The target was a putative Se/S carrier protein-like domain-containing protein from Clostridia.

Target sequence: MNDYIATFHTHLAAIMAHRALSALNVSARMMPVPRALSSSCGTCVRYSADDANTKAMGEDCESVFIVHPGKKEEYELIYSQE

Starting antibody Fv, with each chain numbered sequentially: VH: QVQLQESGPGLVKPSETLSLTCTVSGFSVTNMTIHWVRQAPGKGLEWLGVIEGNGIKFYNTPFTSRLTISVDTSKNQFSLKLSSVTAADTAVYYCARDTGSGPQHWGQGTLVTVSS VL: EIVLTQSPDFQSVTPKEKVTITCRASQSVGTDLHWYQQKPDQSPKLLIKHATTLVSGIPSRFSGSGSGTDFTLTINSLEAEDAATYYCQQLYSTIVTFGQGTKLEIK

The predicted pose of the binder on its target:
Amino acid sequence: MNDYIATFHTHLAAIMAHRALSALNVSARMMPVPRALSSSCGTCVRYSADDANTKAMGEDCESVFIVHPGKKEEYELIYSQE
Amino acid sequence: QVQLQESGPGLVKPSETLSLTCTVSGFSVTNMTIHWVRQAPGKGLEWLGVIEGNGIKFYNTPFTSRLTISVDTSKNQFSLKLSSVTAADTAVYYCARDTGSGPQHWGQGTLVTVSS
Amino acid sequence: EIVLTQSPDFQSVTPKEKVTITCRASQSVGTDLHWYQQKPDQSPKLLIKHATTLVSGIPSRFSGSGSGTDFTLTINSLEAEDAATYYCQQLYSTIVTFGQGTKLEIK
Repeated sequence: MNDYIATFHTHLAAIMAHRALSALNVSARMMPVPRALSSSCGTCVRYSADDANTKAMGEDCESVFIVHPGKKEEYELIYSQE
Repeated sequence: QVQLQESGPGLVKPSETLSLTCTVSGFSVTNMTIHWVRQAPGKGLEWLGVIEGNGIKFYNTPFTSRLTISVDTSKNQFSLKLSSVTAADTAVYYCARDTGSGPQHWGQGTLVTVSS
Repeated sequence: EIVLTQSPDFQSVTPKEKVTITCRASQSVGTDLHWYQQKPDQSPKLLIKHATTLVSGIPSRFSGSGSGTDFTLTINSLEAEDAATYYCQQLYSTIVTFGQGTKLEIK
């Protein structure tokens, strides 16, 4: 079970991804993008799952990070769409 | 290269159902995001709805009772049905792929005329 | 519903002039505001994404600015081929909207 943050280019894309994760019964919430991360829009989806579920969120996803609370490198990039 | 091609009947009688397909080649529709947009002759762009290959979708409010958008992954197609059409539904209909930053790759469009 | 209001509806312009088109949103859309160009009998073409980002292959004379509710598309030195209708679009809401359009023609 890992904590993830997914970022998106648009607010609509974040809403669609949140809806997709909810349909998989993944615990997910929309929240402001943390200051340490750059994103095209100010909203991200934070979720807890056994894997990143990048295919379920479709190609609208910009980046996905694993969250390591309290670590020096708190956010580990694991997926980025070019 | 991803290509989108709309196809439909050209002419539809009032009160009938307008049916369109958007055929995708060069990429799987699974988790692809498509917008449907129409434009009446001489008028502006009107957004109809959005659908992703996983079936997540949203409709423009005036169309929620008449519009169905869907995806068929086995045929690599998106579809649109608009029921109870009138002359006001005469338009060029577009499908457009959204790669995360809005509709960027548009089909050529298909004209549908509603006439008795 | 987020209404996008463009100004002007129509403008007749001379080549090499600077042209400014505005788009005002009825509520904040952050930077989820995009600009399209449409020439007669053609599909729309994306010019500017995220209010300010020029799409690859679009001439540098096009630029965008703004955030929140007030946005501007600028053509710094108009070319004859820029005669077209321009639309703004927001992707903030689950109900996507376009502005009513701004038609530019060459005088």

Every structure and binding outcome here was computed, not measured in an experiment.

## Mutant 1

Heavy T33I/light H50Y was predicted to weaken binding greatly. In the parent (the best design so far), heavy Thr33 hydrogen-bonded to target Asp60, and light His50 to the backbone of target His9. Isoleucine lacks threonine's hydroxyl, a possible cost, but the mutant could not be placed reliably on the target.

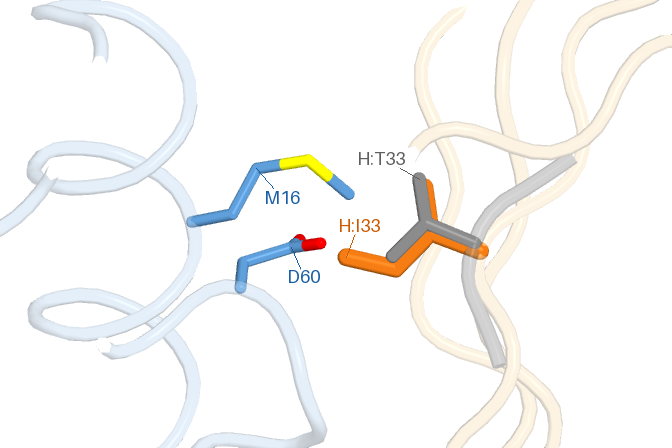
Heavy T33I overlaid on the parent's pose near target Met16 and Asp60, with the old side chain gray, the new one orange and target residues blue. Throughout, dashed lines are the polar contacts of just the one model drawn; the discussion ignores those that don't recur across predictions.

## Mutant 2

The calculation strongly disfavored heavy V50M/light Y92V. Heavy Val50 had rested against target Met16, and light Tyr92 against target His11. Methionine may have crowded one site, or valine fallen short at the other, but no dependable model of the complex emerged.

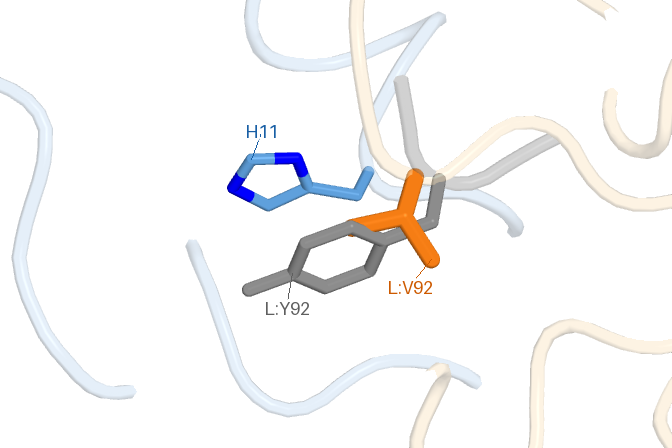
Light Y92V overlaid on the parent's pose beside target His11.

## Mutant 3

Light D32Y/L91F was also strongly disfavored. Both original residues touched target Thr10 and hydrogen-bonded to the target backbone, light Asp32 at His11 and light Leu91 at Leu12. Aromatic rings may have been too bulky here, although the mutant's placement was too uncertain to tell.

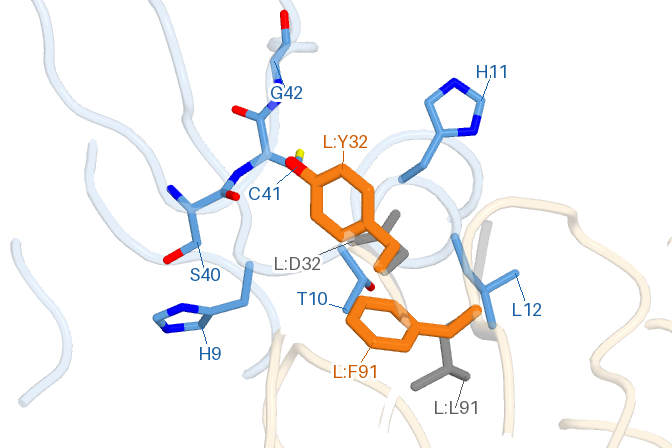
Light D32Y/L91F overlaid on the parent's pose near target His9 to Leu12 and Ser40 to Gly42.

## Mutant 4

Heavy E52M/G100R was predicted to strengthen binding greatly and became the parent. Heavy Glu52 had held a negative charge near target Asp60, whereas methionine made a hydrophobic contact with target Met16. Heavy Gly100 had hardly reached the target; arginine lay against its His9 and Glu82 and formed a backbone hydrogen bond to its Asp60.

Less repulsion and more packing probably outweighed the losses, which included heavy Thr33's hydrogen bond, but neither mutation was tested alone.

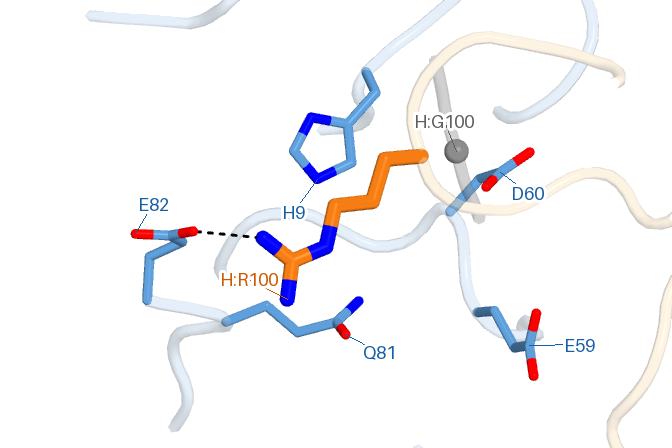
Heavy G100R near target His9, Asp60 and Glu82.

## Mutant 5

Predicted binding weakened sharply with heavy D98N/light D32Y. Heavy Asn98 removed a like charge near target Asp60. Light Tyr32, however, gave up aspartate's hydrogen bond to the target His11 backbone and bonded to the target Thr43 backbone instead. Its presence in mutant 3 as well made tyrosine the likelier culprit.

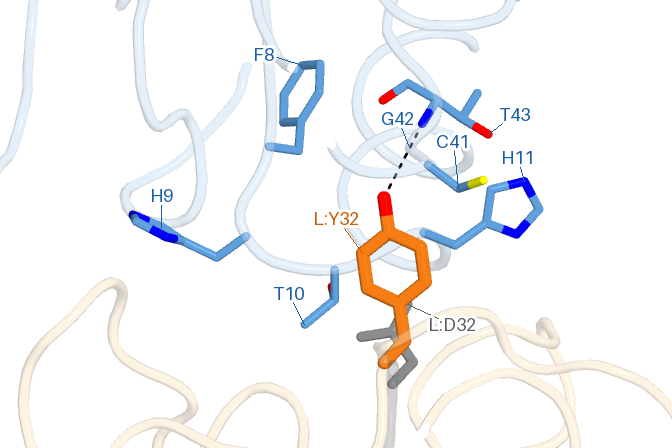
Light D32Y near target Thr10, His11 and Thr43.

## Mutant 6

Heavy V50I/light L91E left predicted binding about the same, so the parent stayed. Heavy Ile50 kept valine's contact with target Met16. Light Glu91 brought a like charge near target Asp60 but preserved the backbone-to-backbone hydrogen bond with target Leu12, which may have mattered more.

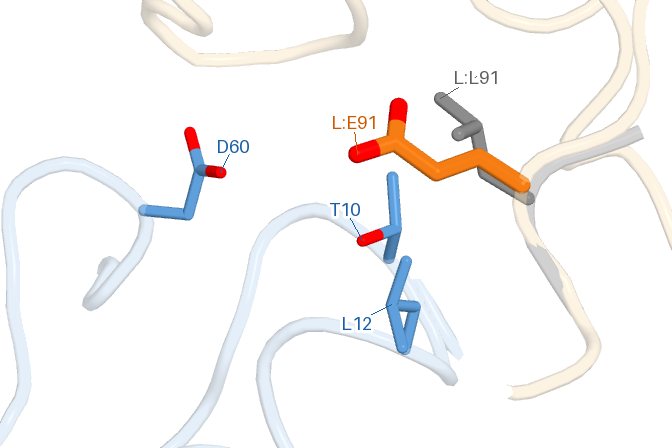
Light L91E beside target Thr10, Leu12 and Asp60.

## Mutant 7

Heavy T99K/light L91F was heavily disfavored by the calculation. Heavy position 99 only grazed the target before and after. Light Phe91 lost leucine's contact with target Thr10 and its backbone bond to target Leu12, and light Asp32 also slipped off Thr10. The ring probably disturbed this close fit.

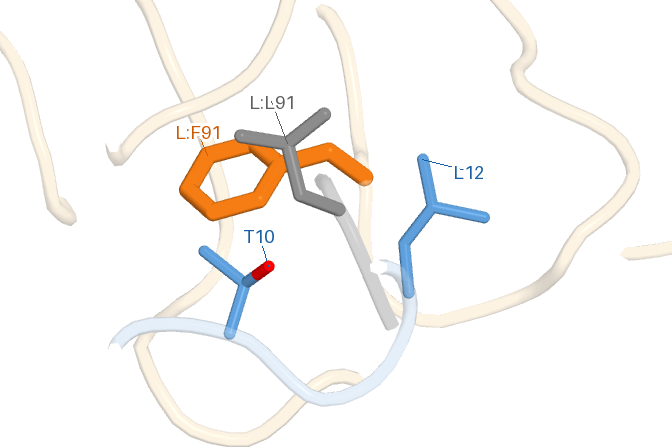
Light L91F beside target Thr10 and Leu12.

## Mutant 8

The calculation favored heavy S101A/light T94E, and both mutations were carried forward. Heavy position 101 remained marginal, and light Glu94 touched target Ile15 as threonine had, so local contacts explained little. Elsewhere, heavy Ile56 reached target Met16 and light Leu91 packed against target Leu12, suggesting a subtle resettling.

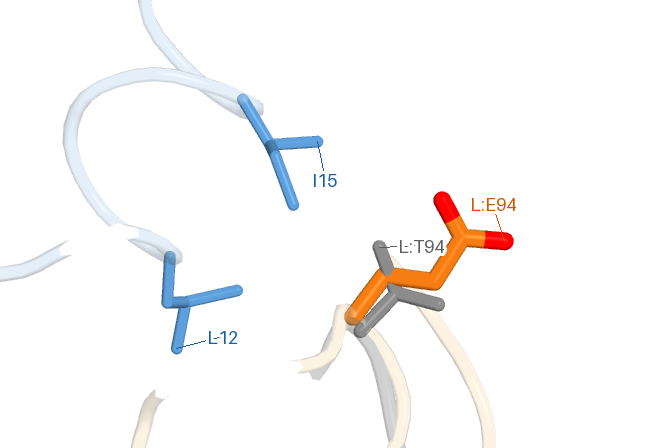
Light T94E next to target Leu12 and Ile15.

## Mutant 9

For heavy F58W/light D32H, the prediction was much weaker binding. The larger heavy Trp58 reached target Leu12, and light Glu94 gained a salt bridge to target Arg19. Heavy Ile56, though, lost its packing with target Met16 and Arg19, and light His32 lacked the bond to the target His11 backbone. Either mutation could have been responsible.

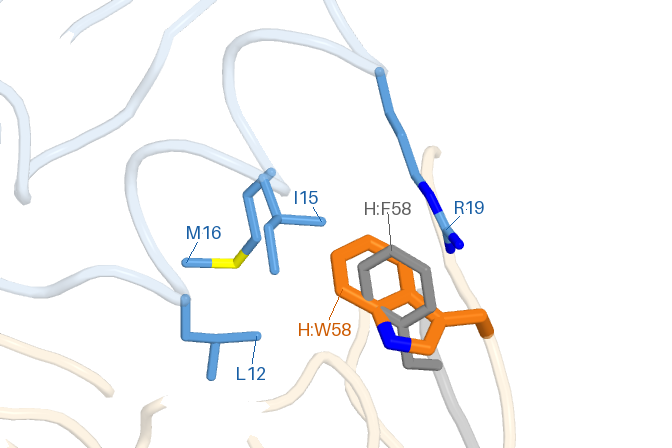
Heavy F58W among target Leu12, Ile15, Met16 and Arg19.

## Mutant 10

Heavy D98L/light G30E was predicted to strengthen binding and became the parent. Heavy Leu98 scarcely touched target Asp60 but removed the negative charge beside it. Light Glu30 merely brushed target Gly42, where glycine had made no steady contact. Heavy Thr33 and Arg97 gained contacts with target Glu59. Reduced repulsion was a plausible cause, though it was not isolated.

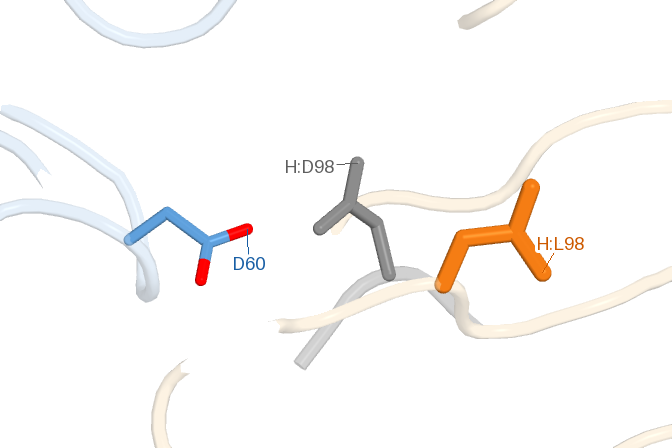
Heavy D98L beside target Asp60.

## Mutant 11

Light D32I/S93T was disfavored by the calculation. Light Ile32 lay against target Thr10 and Cys41, but a hydrocarbon side chain cannot replace aspartate's hydrogen bond to the target His11 backbone. Light position 93 stayed peripheral, making that lost bond the likelier explanation.

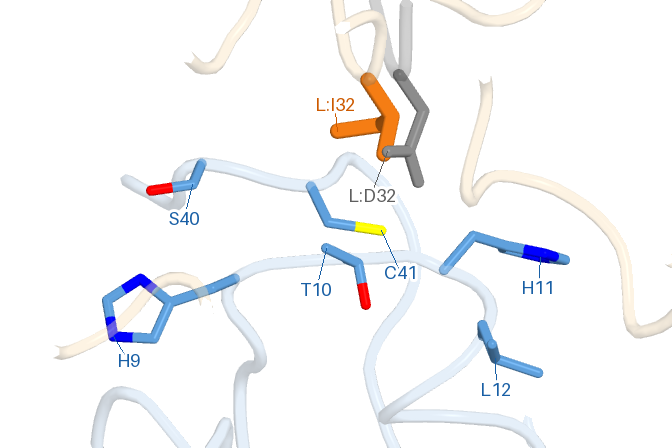
Light D32I near target Thr10, His11 and Cys41.

## Mutant 12

Heavy R97Y/light T31L was predicted to weaken binding. Heavy Tyr97 still touched target Glu59 but, being uncharged, lost arginine's salt bridge. Light Leu31 gave up only a glancing contact with target Ser40. New hydrogen bonds elsewhere apparently did not make up for the missing charge pair.

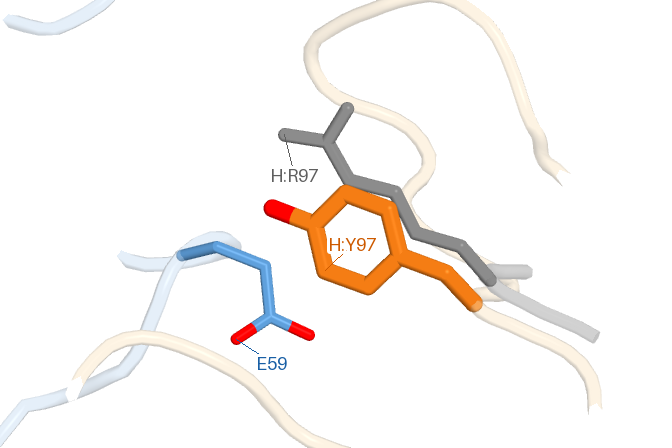
Heavy R97Y beside target Glu59.

## Mutant 13

The calculation was essentially indifferent to light L91P/S93N, and the parent was retained. Like leucine, light Pro91 touched target Thr10 and kept the backbone bond to target Leu12; proline lacks an amide hydrogen, but its carbonyl can still accept a hydrogen bond. Light position 93 remained at the fringe.

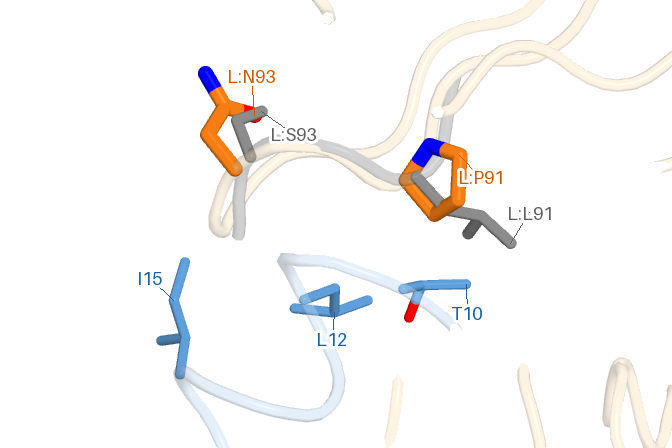
Light L91P/S93N near target Thr10, Leu12 and Ile15.

## Mutant 14

Heavy N31D/light E94T made little predicted difference and was not adopted. Both positions had only skimmed the target in the parent. Heavy Asp31 now formed a salt bridge with target Lys55, and light Thr94 met target Ile15, while heavy Phe58 lost target Leu12. The tolerated return to threonine hinted that light Glu94 was dispensable.

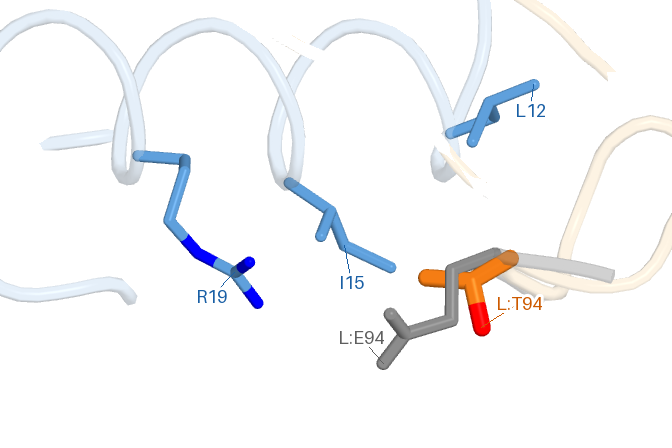
Light E94T near target Leu12, Ile15 and Arg19.

## Mutant 15

The calculation disfavored heavy I56M/light S93Y. Heavy Met56 covered target Arg19 and Ala20 as isoleucine had, and light position 93 still made little contact. Heavy Thr33 lost its backbone bond to target Glu59, but contacts at the mutated sites did not explain the decline.

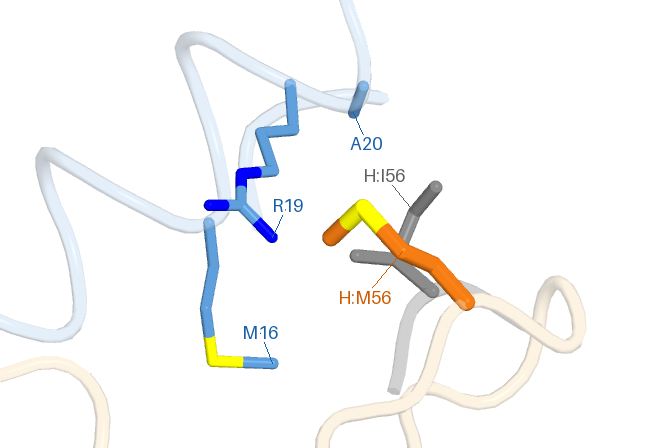
Heavy I56M beside target Met16, Arg19 and Ala20.

## Mutant 16

With light D32H/Y92A, binding was predicted to weaken. Light His32 touched target His11 and Cys41 but lost aspartate's hydrogen bond and its contact with target Thr10. Light Ala92 lacked the ring that had leaned on target His11. Both losses may have contributed.

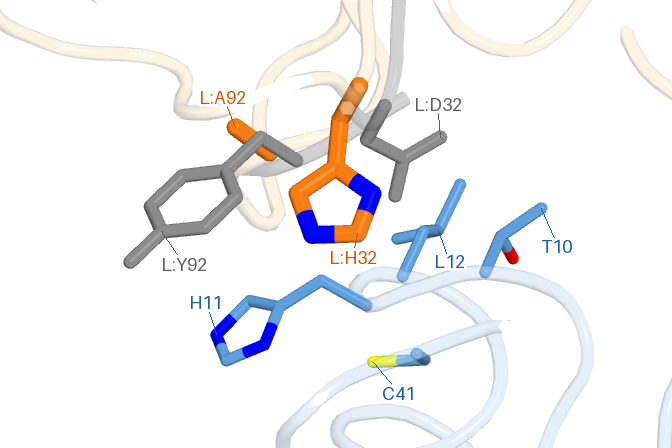
Light D32H/Y92A near target Thr10, His11, Leu12 and Cys41.

## What the predictions favor

The best design was mutant 10, carrying heavy E52M/D98L/G100R/S101A and light G30E/T94E. It was predicted to bind far better than the starting antibody, with a confidently modelled interface.

Final sequence: VH: QVQLQESGPGLVKPSETLSLTCTVSGFSVTNMTIHWVRQAPGKGLEWLGVIMGNGIKFYNTPFTSRLTISVDTSKNQFSLKLSSVTAADTAVYYCARLTRAGPQHWGQGTLVTVSS VL: EIVLTQSPDFQSVTPKEKVTITCRASQSVETDLHWYQQKPDQSPKLLIKHATTLVSGIPSRFSGSGSGTDFTLTINSLEAEDAATYYCQQLYSEIVTFGQGTKLEIK

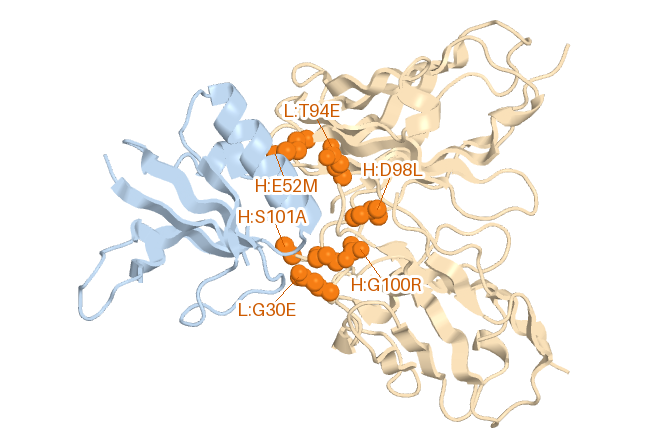
The final complex, with the target pale blue, the binder pale orange and side chains that differ from the start as orange spheres.

The predictions favor hydrophobic side chains against the target's helical surface from Leu12 to Ala20, supplied here by heavy Val50, Met52, Ile56 and Phe58. Near target Glu59 and Asp60, they favor keeping heavy Arg97's positive charge and replacing the acids at heavy 52 and 98 with nonpolar residues. Heavy Thr33, Thr99, Arg100 and Ala101 hydrogen-bonded to this acidic patch, with Arg100 also lying against target His9.

Along target His9 to Leu12, they favor hydrogen bonds to the backbone from light Asp32, His50 and position 91, together with light Tyr92's ring against target His11. Light 91 accommodated leucine, glutamate or proline, each preserving its backbone bond.

The changes most consistently disfavored, and so the ones to avoid, were replacing light Asp32 and placing phenylalanine at light 91. Because every mutant carried a pair of mutations, these single-position preferences remain inferences.